# Side-chain swaps in a nanobody designed against a Bacillales glyoxalase

The target, a glyoxalase from Bacillales: MDNYIGLNHVQVSGPKGKDKIAIEFYEGVLGFKQIAKPESLKARGGAWFEIGNNQQLHYGVEDEFTAAKKAHPAFEVKSLETLKNILKNKNYDYKIDDLLPHADRIFVNDPFGNRLEFMELK

The starting binder, a 125-residue nanobody: EVQLVESGGGLVQAGGSLRLFCAASGFTFSDYNMAWLRQAPGKRREWVAYIDKDGFKLYADSVRDRFTISRDNAKNTVSLQMNSLKPEDTAIYFCAAGNGVYPYFRGVEKLFDHWGQGTQVTVSS

Here is the predicted structure of the unmutated complex.
């Protein structure tokens, strides 16, 4: 139990040739800051982002990509209301879920169908 | 003049299959993203399947793994193979074309510039 420190990163994927769309969403809409990939990995495409708490989101490229049905990362935010306003102003859809007694949360799809959860602890 | 003409609808029993076709004319088909949307009685129009100009595909959760969208840029057609049909798939199905980015925007219908007249699919139990 004490051997683990935490998550280093989570990865989502998308199709070839769509890195700019991914960056526009994860940095341009969600506000994650893009960071450099190691030189040895740049040829794979994709993009890396910091998300706070020394944790990262990695966007990777897959041939014949299809998003998972249920598997998804969940992100804690300081204010869901701030995130909802950003999404509304940019005309992005989201779904509210109020079934957790200790958190408010919403679900958002990225451009490639990846499910993302955002939660604010009560 | 831009036209999208759907065909292949009909009556089918639950568990059956249908293939819808959409023939497009009057625009440069290969430059457009294509989608199928549907409208059930008393409900709002919802997107079902989407294919961008590069062939990347998205599906609504309710039809995922049962429906397959495809396009043929040489024939200016888009199709929807619908398998394992359920009564809740009963709807008018519309072909749509546009240059929107993806179907997860609010008011998804506004992402499409051109619409067909629709074809009825009825799934009996």
């Amino acid at each position: 139990m004490d051997n683990y420190i935490g998550l280093n990163h989570v990865q989502v994927s998308g199709p070839k040739g769509k890195d700019k769309i991914a960056i526009e969403f994860y940095e341009g809409v969600l506000g994650f800051k893009q960071i450099a990939k190691p030189e040895s990995l740049k040829a794979r495409g994709g993009a890396w982002f910091e998300i706070g708490n020394n944790q990262q989101l990695h966007y990777g490229v897959e041939d014949e990509f299809t998003a998972a049905k249920k598997a998804h990362p969940a992100f804690e935010v300081k204010s869901l209301e701030t995130l909802k306003n950003i999404l509304k102003n940019k005309n992005y859809d989201y779904k509210i879920d109020d079934l957790l007694p200790h958190a408010d949360r919403i679900f958002v799809n990225d451009p490639f169908g990846n499910r993302l959860e955002f939660m604010e602890l009560k | 003049e831009v036209q999208l003409v759907e065909s292949g609808g009909g009556l089918v029993q639950a568990g059956g299959s249908l293939r819808l076709f959409c023939a497009a004319s009057g625009f440069t088909f290969s430059d457009y993203n294509m989608a199928w949307l549907r409208q059930a009685p008393g409900k709002r129009r919802e997107w079902v399947a989407y294919i961008d100009k590069d062939g990347f595909k998205l599906y609504a959760d309710s039809v995922r793994d049962r429906f397959t969208i495809s396009r043929d840029n040489a024939k200016n057609t888009v199709s929807l193979q619908m398998n394992s049909l359920k009564p809740e798939d009963t709807a008018i199905y519309f072909c749509a074309a546009g240059n929107g980015v993806y179907p997860y925007f609010r008011g998804v219908e506004k992402l499409f510039d051109h619409w067909g007249q629709g074809t009825q699919v009825t799934v009996s139990s």

The site combined several target loops with neighboring strands and helices. In the binder's CDR2 loop, Asp52 and Asp54 formed salt bridges with target Lys18, while Phe56 and Leu58 rested on target Phe112. The CDR3 loop ran along target Asn91 to Asp93 and reached Asn109, Pro111 and Gly113. The framework met target Ala67, Lys69 and Arg115. Numbering is sequential along each chain, with no antibody scheme applied.

All complexes were modeled, and every outcome is a prediction rather than a measurement. A script built each mutant on the current lead, the best design up to that point.

(1) In the model, L58N appeared to compromise binding severely. Binder Leu58 had packed against target Phe112, and with asparagine there the nanobody could not be placed reliably. A polar amide was probably a poor partner for the aromatic ring.

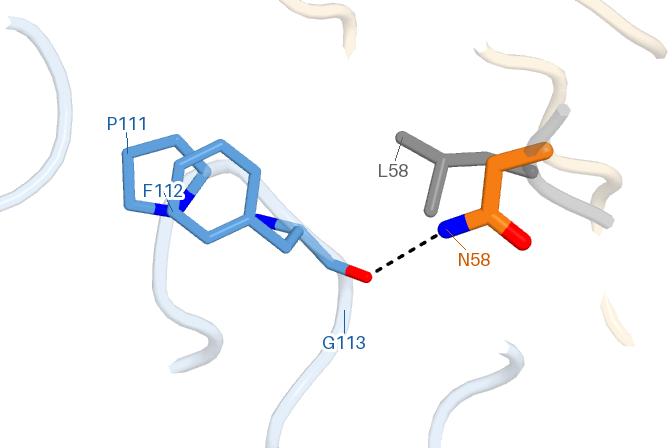
L58N, with the old side chain in gray, the new one in orange, and target Pro111, Phe112 and Gly113 in blue. Dashes in these pictures mark polar contacts in a single prediction; some don't hold up in repeat predictions, and the text doesn't count them.

(2) Following Y102W+Y104N, the complex was predicted to be far less stable. Binder Tyr102 had rested on target Tyr92 and Pro111, but tryptophan only grazed Pro111. Binder Tyr104 had packed against target Asn109 and Gly113 and shared a backbone hydrogen bond with Asp93, whereas asparagine made only glancing contact. Binder Asp61 also lost its salt bridge to target Arg115. Either swap could have been responsible.

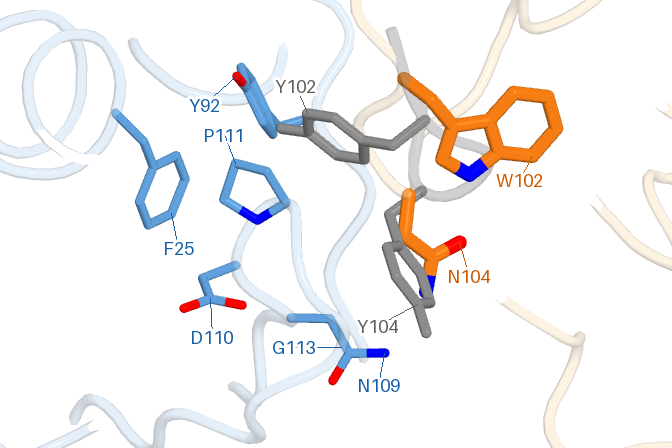
Y102W+Y104N among target residues including Tyr92, Asn109 and Pro111.

(3) If tested, F56S+Y104H would be expected to fall far behind the current lead. Binder Phe56 had sat against target Pro15, Phe65 and Phe112, and Tyr104 against target Asn109 and Gly113. The mutant gave no trustworthy pose, perhaps because both loops gave up packing surface at once.

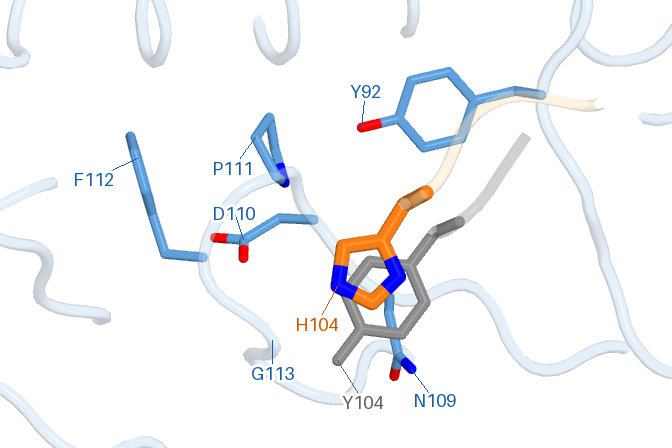
The Y104H swap near target Tyr92, Asn109 and Gly113.

(4) For F56Q, the model expected binding to fall sharply. This swap alone left the nanobody's placement uncertain. The nonpolar patch of target Pro15, Phe65 and Phe112 likely suited a flat ring better than a flexible, polar glutamine.

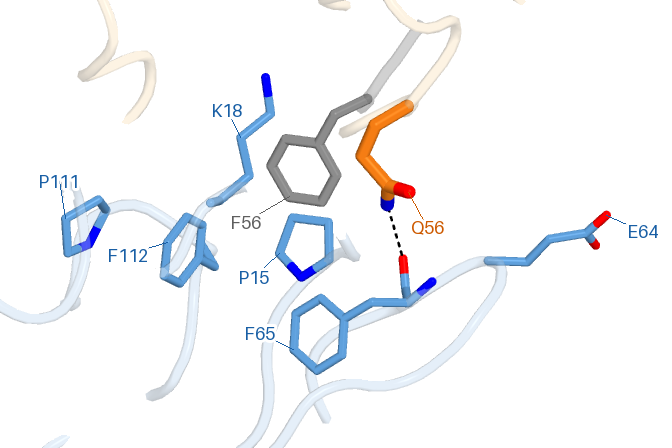
F56Q beside target Pro15, Phe65 and Phe112.

(5) F56W appeared to weaken predicted binding greatly. Tryptophan still reached target Pro15 and Phe112, but not Phe65. Elsewhere, binder Leu58 left target Phe112, binder Asp61 left target Arg115, and binder Phe105 left target Asn91. The bulkier ring may have shifted the whole nanobody.

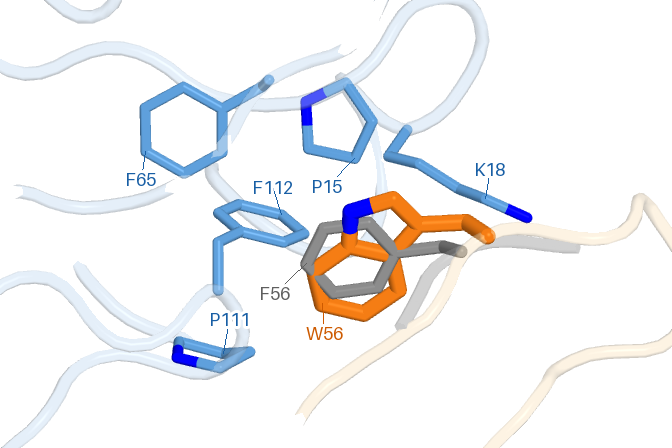
F56W with target Pro15, Lys18, Phe65, Pro111 and Phe112.

(6) Following D52L+Y102P, the modeled complex was much less stable, and no dependable pose emerged. Leucine could not replace binder Asp52's salt bridge to target Lys18. Proline removed the aromatic ring that had met target Tyr92 and Pro111, and it also restricts the backbone. The effects could not be separated.

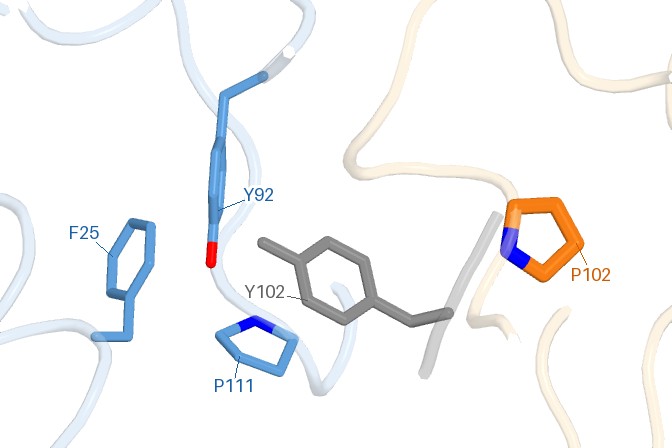
Y102P laid onto the earlier design's pose, near target Phe25, Tyr92 and Pro111.

(7) In a test, Y102F+Y104R was predicted to trail the current lead by a wide margin. Binder Arg104 kept the backbone bond to target Asp93 and the packing on Asn109, but lost Gly113. Binder Phe102 left target Tyr92 and only brushed Pro111, and binder Asp61 parted from target Arg115. Preserving the backbone pairing was apparently not enough.

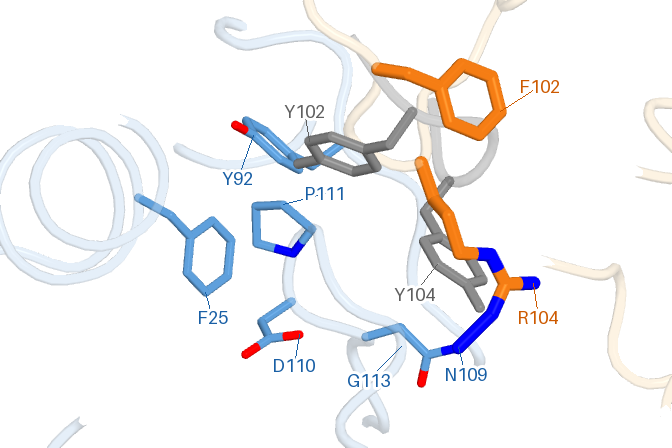
Y102F+Y104R near target Tyr92, Asn109, Pro111 and Gly113.

(8) For F105R, the model expected binding to rise, and this mutant became the current lead. Binder Phe105 had simply leaned on target Asn91 and Tyr92. Arginine stayed against Tyr92 and added hydrogen bonds to the backbone of target Lys90 and Asn91. Its long stem can pack while its tip donates to carbonyl oxygens, which plausibly suited this polar stretch.

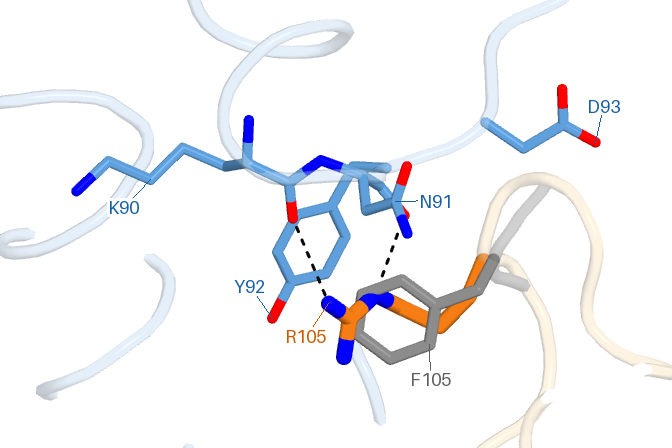
F105R alongside target Lys90, Asn91, Tyr92 and Asp93.

(9) As computed, Y104F appeared to compromise binding. The ring still lay on target Asn109 and Gly113, but the backbone bond to target Asp93 disappeared, as did binder Arg105's bond to the backbone of target Asn91. The deleted hydroxyl made neither bond, so a small loop shift may have been involved.

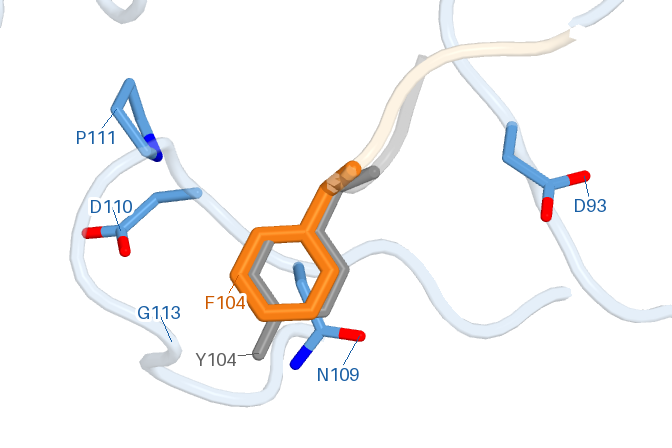
Y104F near target Asp93, Asn109 and Gly113.

(10) Following G107D, the complex was predicted to be more stable, and the swap joined F105R in the current lead. Glycine had made no lasting contact, while aspartate packed against target Asn91 and hydrogen-bonded to it, a likely source of the gain. The loop also resettled: binder Val101 reached target Ile21, and binder Tyr102 traded Ile21 for target Tyr92. In exchange, binder Arg105 lost its bond to the Asn91 backbone, and binder Arg106 came off Tyr92.

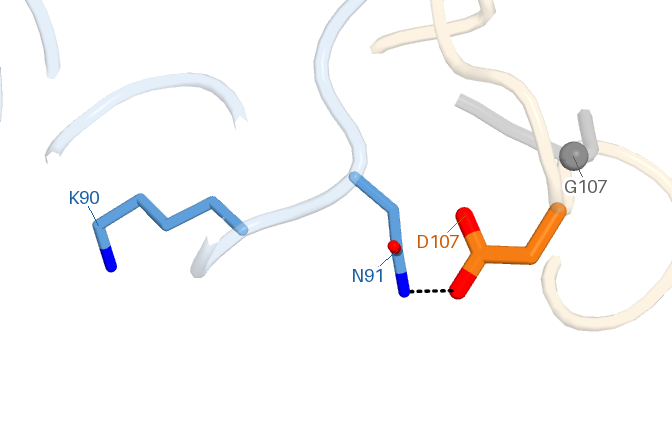
G107D next to target Lys90 and Asn91.

(11) If tested, P103L+Y104F would be expected to come out ahead, and both swaps entered the current lead. Neither proline nor leucine at binder position 103 touched the target consistently. Binder Phe104 packed on target Asn109 and Gly113 and this time kept the backbone bond to Asp93, although binder Phe56 lost target Phe65. Y104F had fared worse earlier, so Leu103 or the newly present Asp107 may have changed how the loop sat. The contacts did not explain the gain.

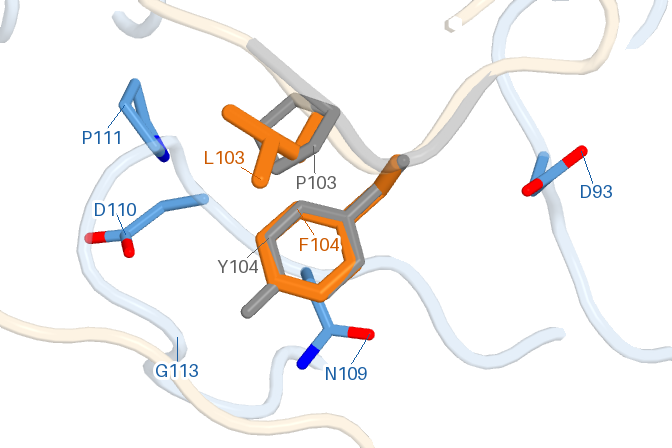
P103L+Y104F with target residues including Asp93, Asn109 and Gly113.

(12) For Y102F, the model expected binding to fall. Phenylalanine preserved the packing against target Phe25, Tyr92, Asp110 and Pro111, but lost tyrosine's hydrogen bond to the backbone of target Asn109. This clean comparison suggested that the hydroxyl itself mattered.

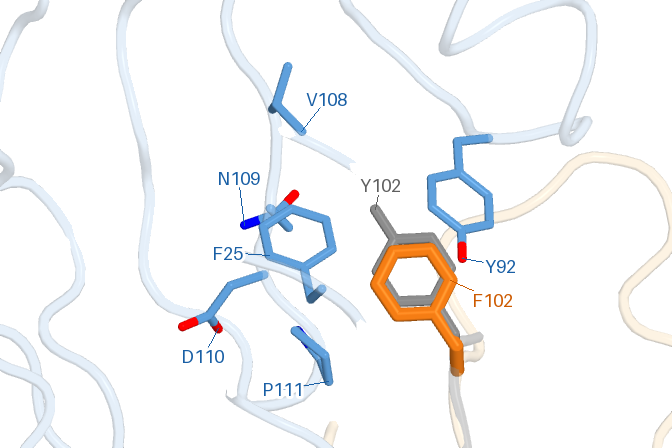
Y102F amid target Phe25, Tyr92, Asn109, Asp110 and Pro111.

(13) D107V appeared to damage predicted binding badly. Valine held no steady contact where aspartate had bonded to target Asn91. Binder Arg105 also lost its packing on target Tyr92 and the bond from its own backbone to target Asp93. The aspartate may therefore have steadied its neighbors too.

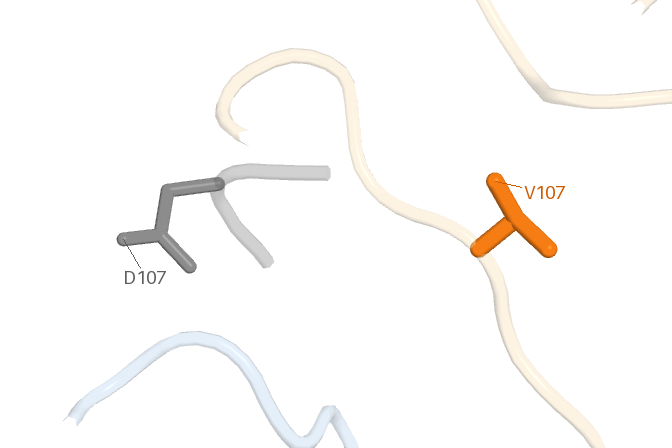
D107V, with the old binder laid onto the new pose and no target residue near enough to draw.

(14) Following F56L+R106H, the computed complex was less stable. Binder Leu56 touched target Pro15 but no longer Phe112. Binder His106 retained arginine's backbone bonds and its packing on target Asn91, while trading a hydrogen bond to Asn91 for one to target Asp93. The lost aromatic packing was a plausible cause, though neither swap was tried alone.

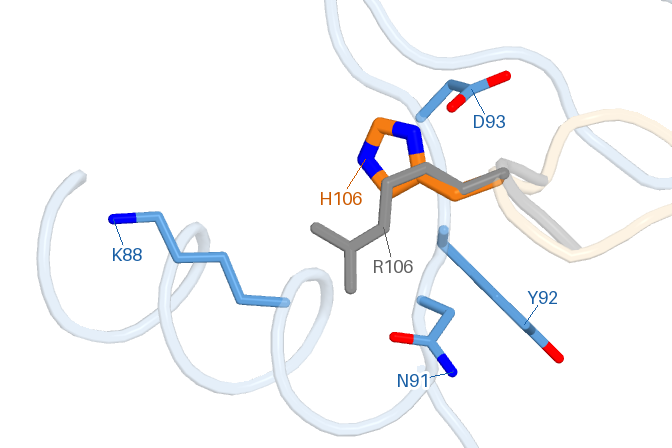
The R106H swap near target Lys88, Asn91, Tyr92 and Asp93.

(15) Put to a test, F56E+R106L was expected to finish far behind the current lead. Binder Glu56 brought a charge to a nonpolar patch, keeping target Pro15 but losing Phe112. Binder Leu106 kept the backbone pairing with target Asn91 and packed on Asp93, but arginine's other hydrogen bonds vanished. The bond from binder Arg105's backbone to Asp93 went too, and new packing of binder Phe104 on target Asp110 evidently did not compensate.

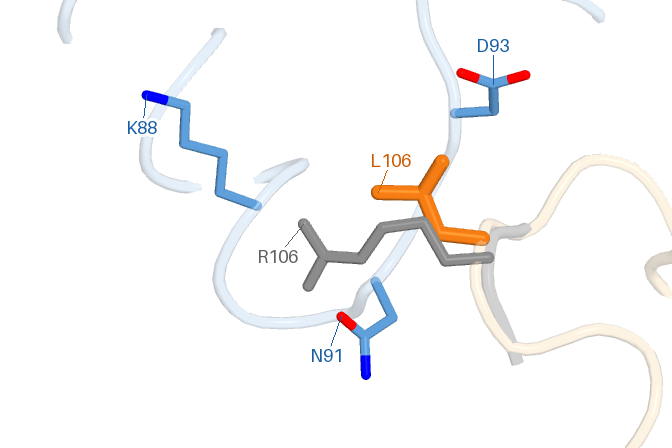
The R106L swap near target Lys88, Asn91 and Asp93.

(16) For Y102M+F104D, the model expected binding to drop steeply. Of tyrosine's broad set of partners, binder Met102 retained only target Tyr92. Binder Asp104 still met target Asp93 and Asn109 but lost Gly113. Hydrogen bonds from binder Arg105 to target Asp93 and from binder Asp107 to target Asn91 also broke, suggesting that one or both rings had helped position the loop.

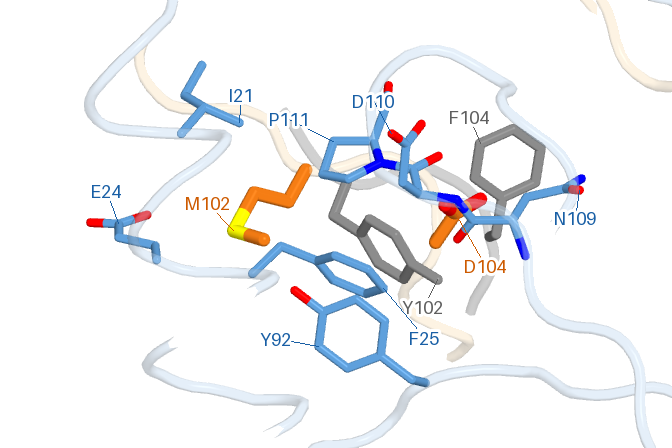
Y102M+F104D among target residues including Phe25, Tyr92, Asn109 and Pro111.

The best design overall was mutant 11, which carried P103L+Y104F+F105R+G107D and was predicted, with a confidently modeled interface, to bind far better than the start.

Its sequence: EVQLVESGGGLVQAGGSLRLFCAASGFTFSDYNMAWLRQAPGKRREWVAYIDKDGFKLYADSVRDRFTISRDNAKNTVSLQMNSLKPEDTAIYFCAAGNGVYLFRRDVEKLFDHWGQGTQVTVSS

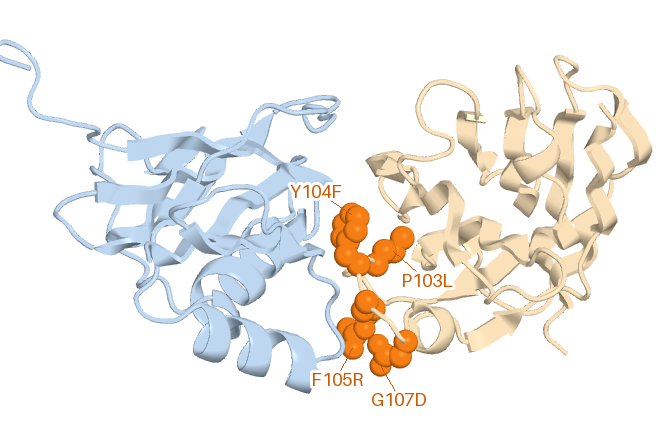
The whole final complex, with the target in pale blue, the binder in pale orange and the side chains of P103L+Y104F+F105R+G107D as orange spheres.

Against this target, the predictions favored nonpolar packing in CDR2: Phe56 on target Pro15 and Phe112, with binder Leu58 alongside. Salt bridges from binder Asp52 and Asp54 to target Lys18, and from binder Asp65 to target Lys69, persisted but were never probed alone.

In CDR3, they favored rings followed by hydrogen-bonding side chains. Binder Tyr102 supplied both packing and a hydroxyl for the backbone of target Asn109. Binder position 104 did best with an aromatic ring and its backbone paired to target Asp93, though phenylalanine came out ahead only alongside Leu103 and Asp107 in the binder. Binder Arg105, Arg106 and Asp107 then gave target Lys90 to Asp93 their polar partners.

The predictions argued against polar side chains at binder positions 56 and 58, a larger ring at 56, losing the hydroxyl at 102, and nonpolar valine at 107.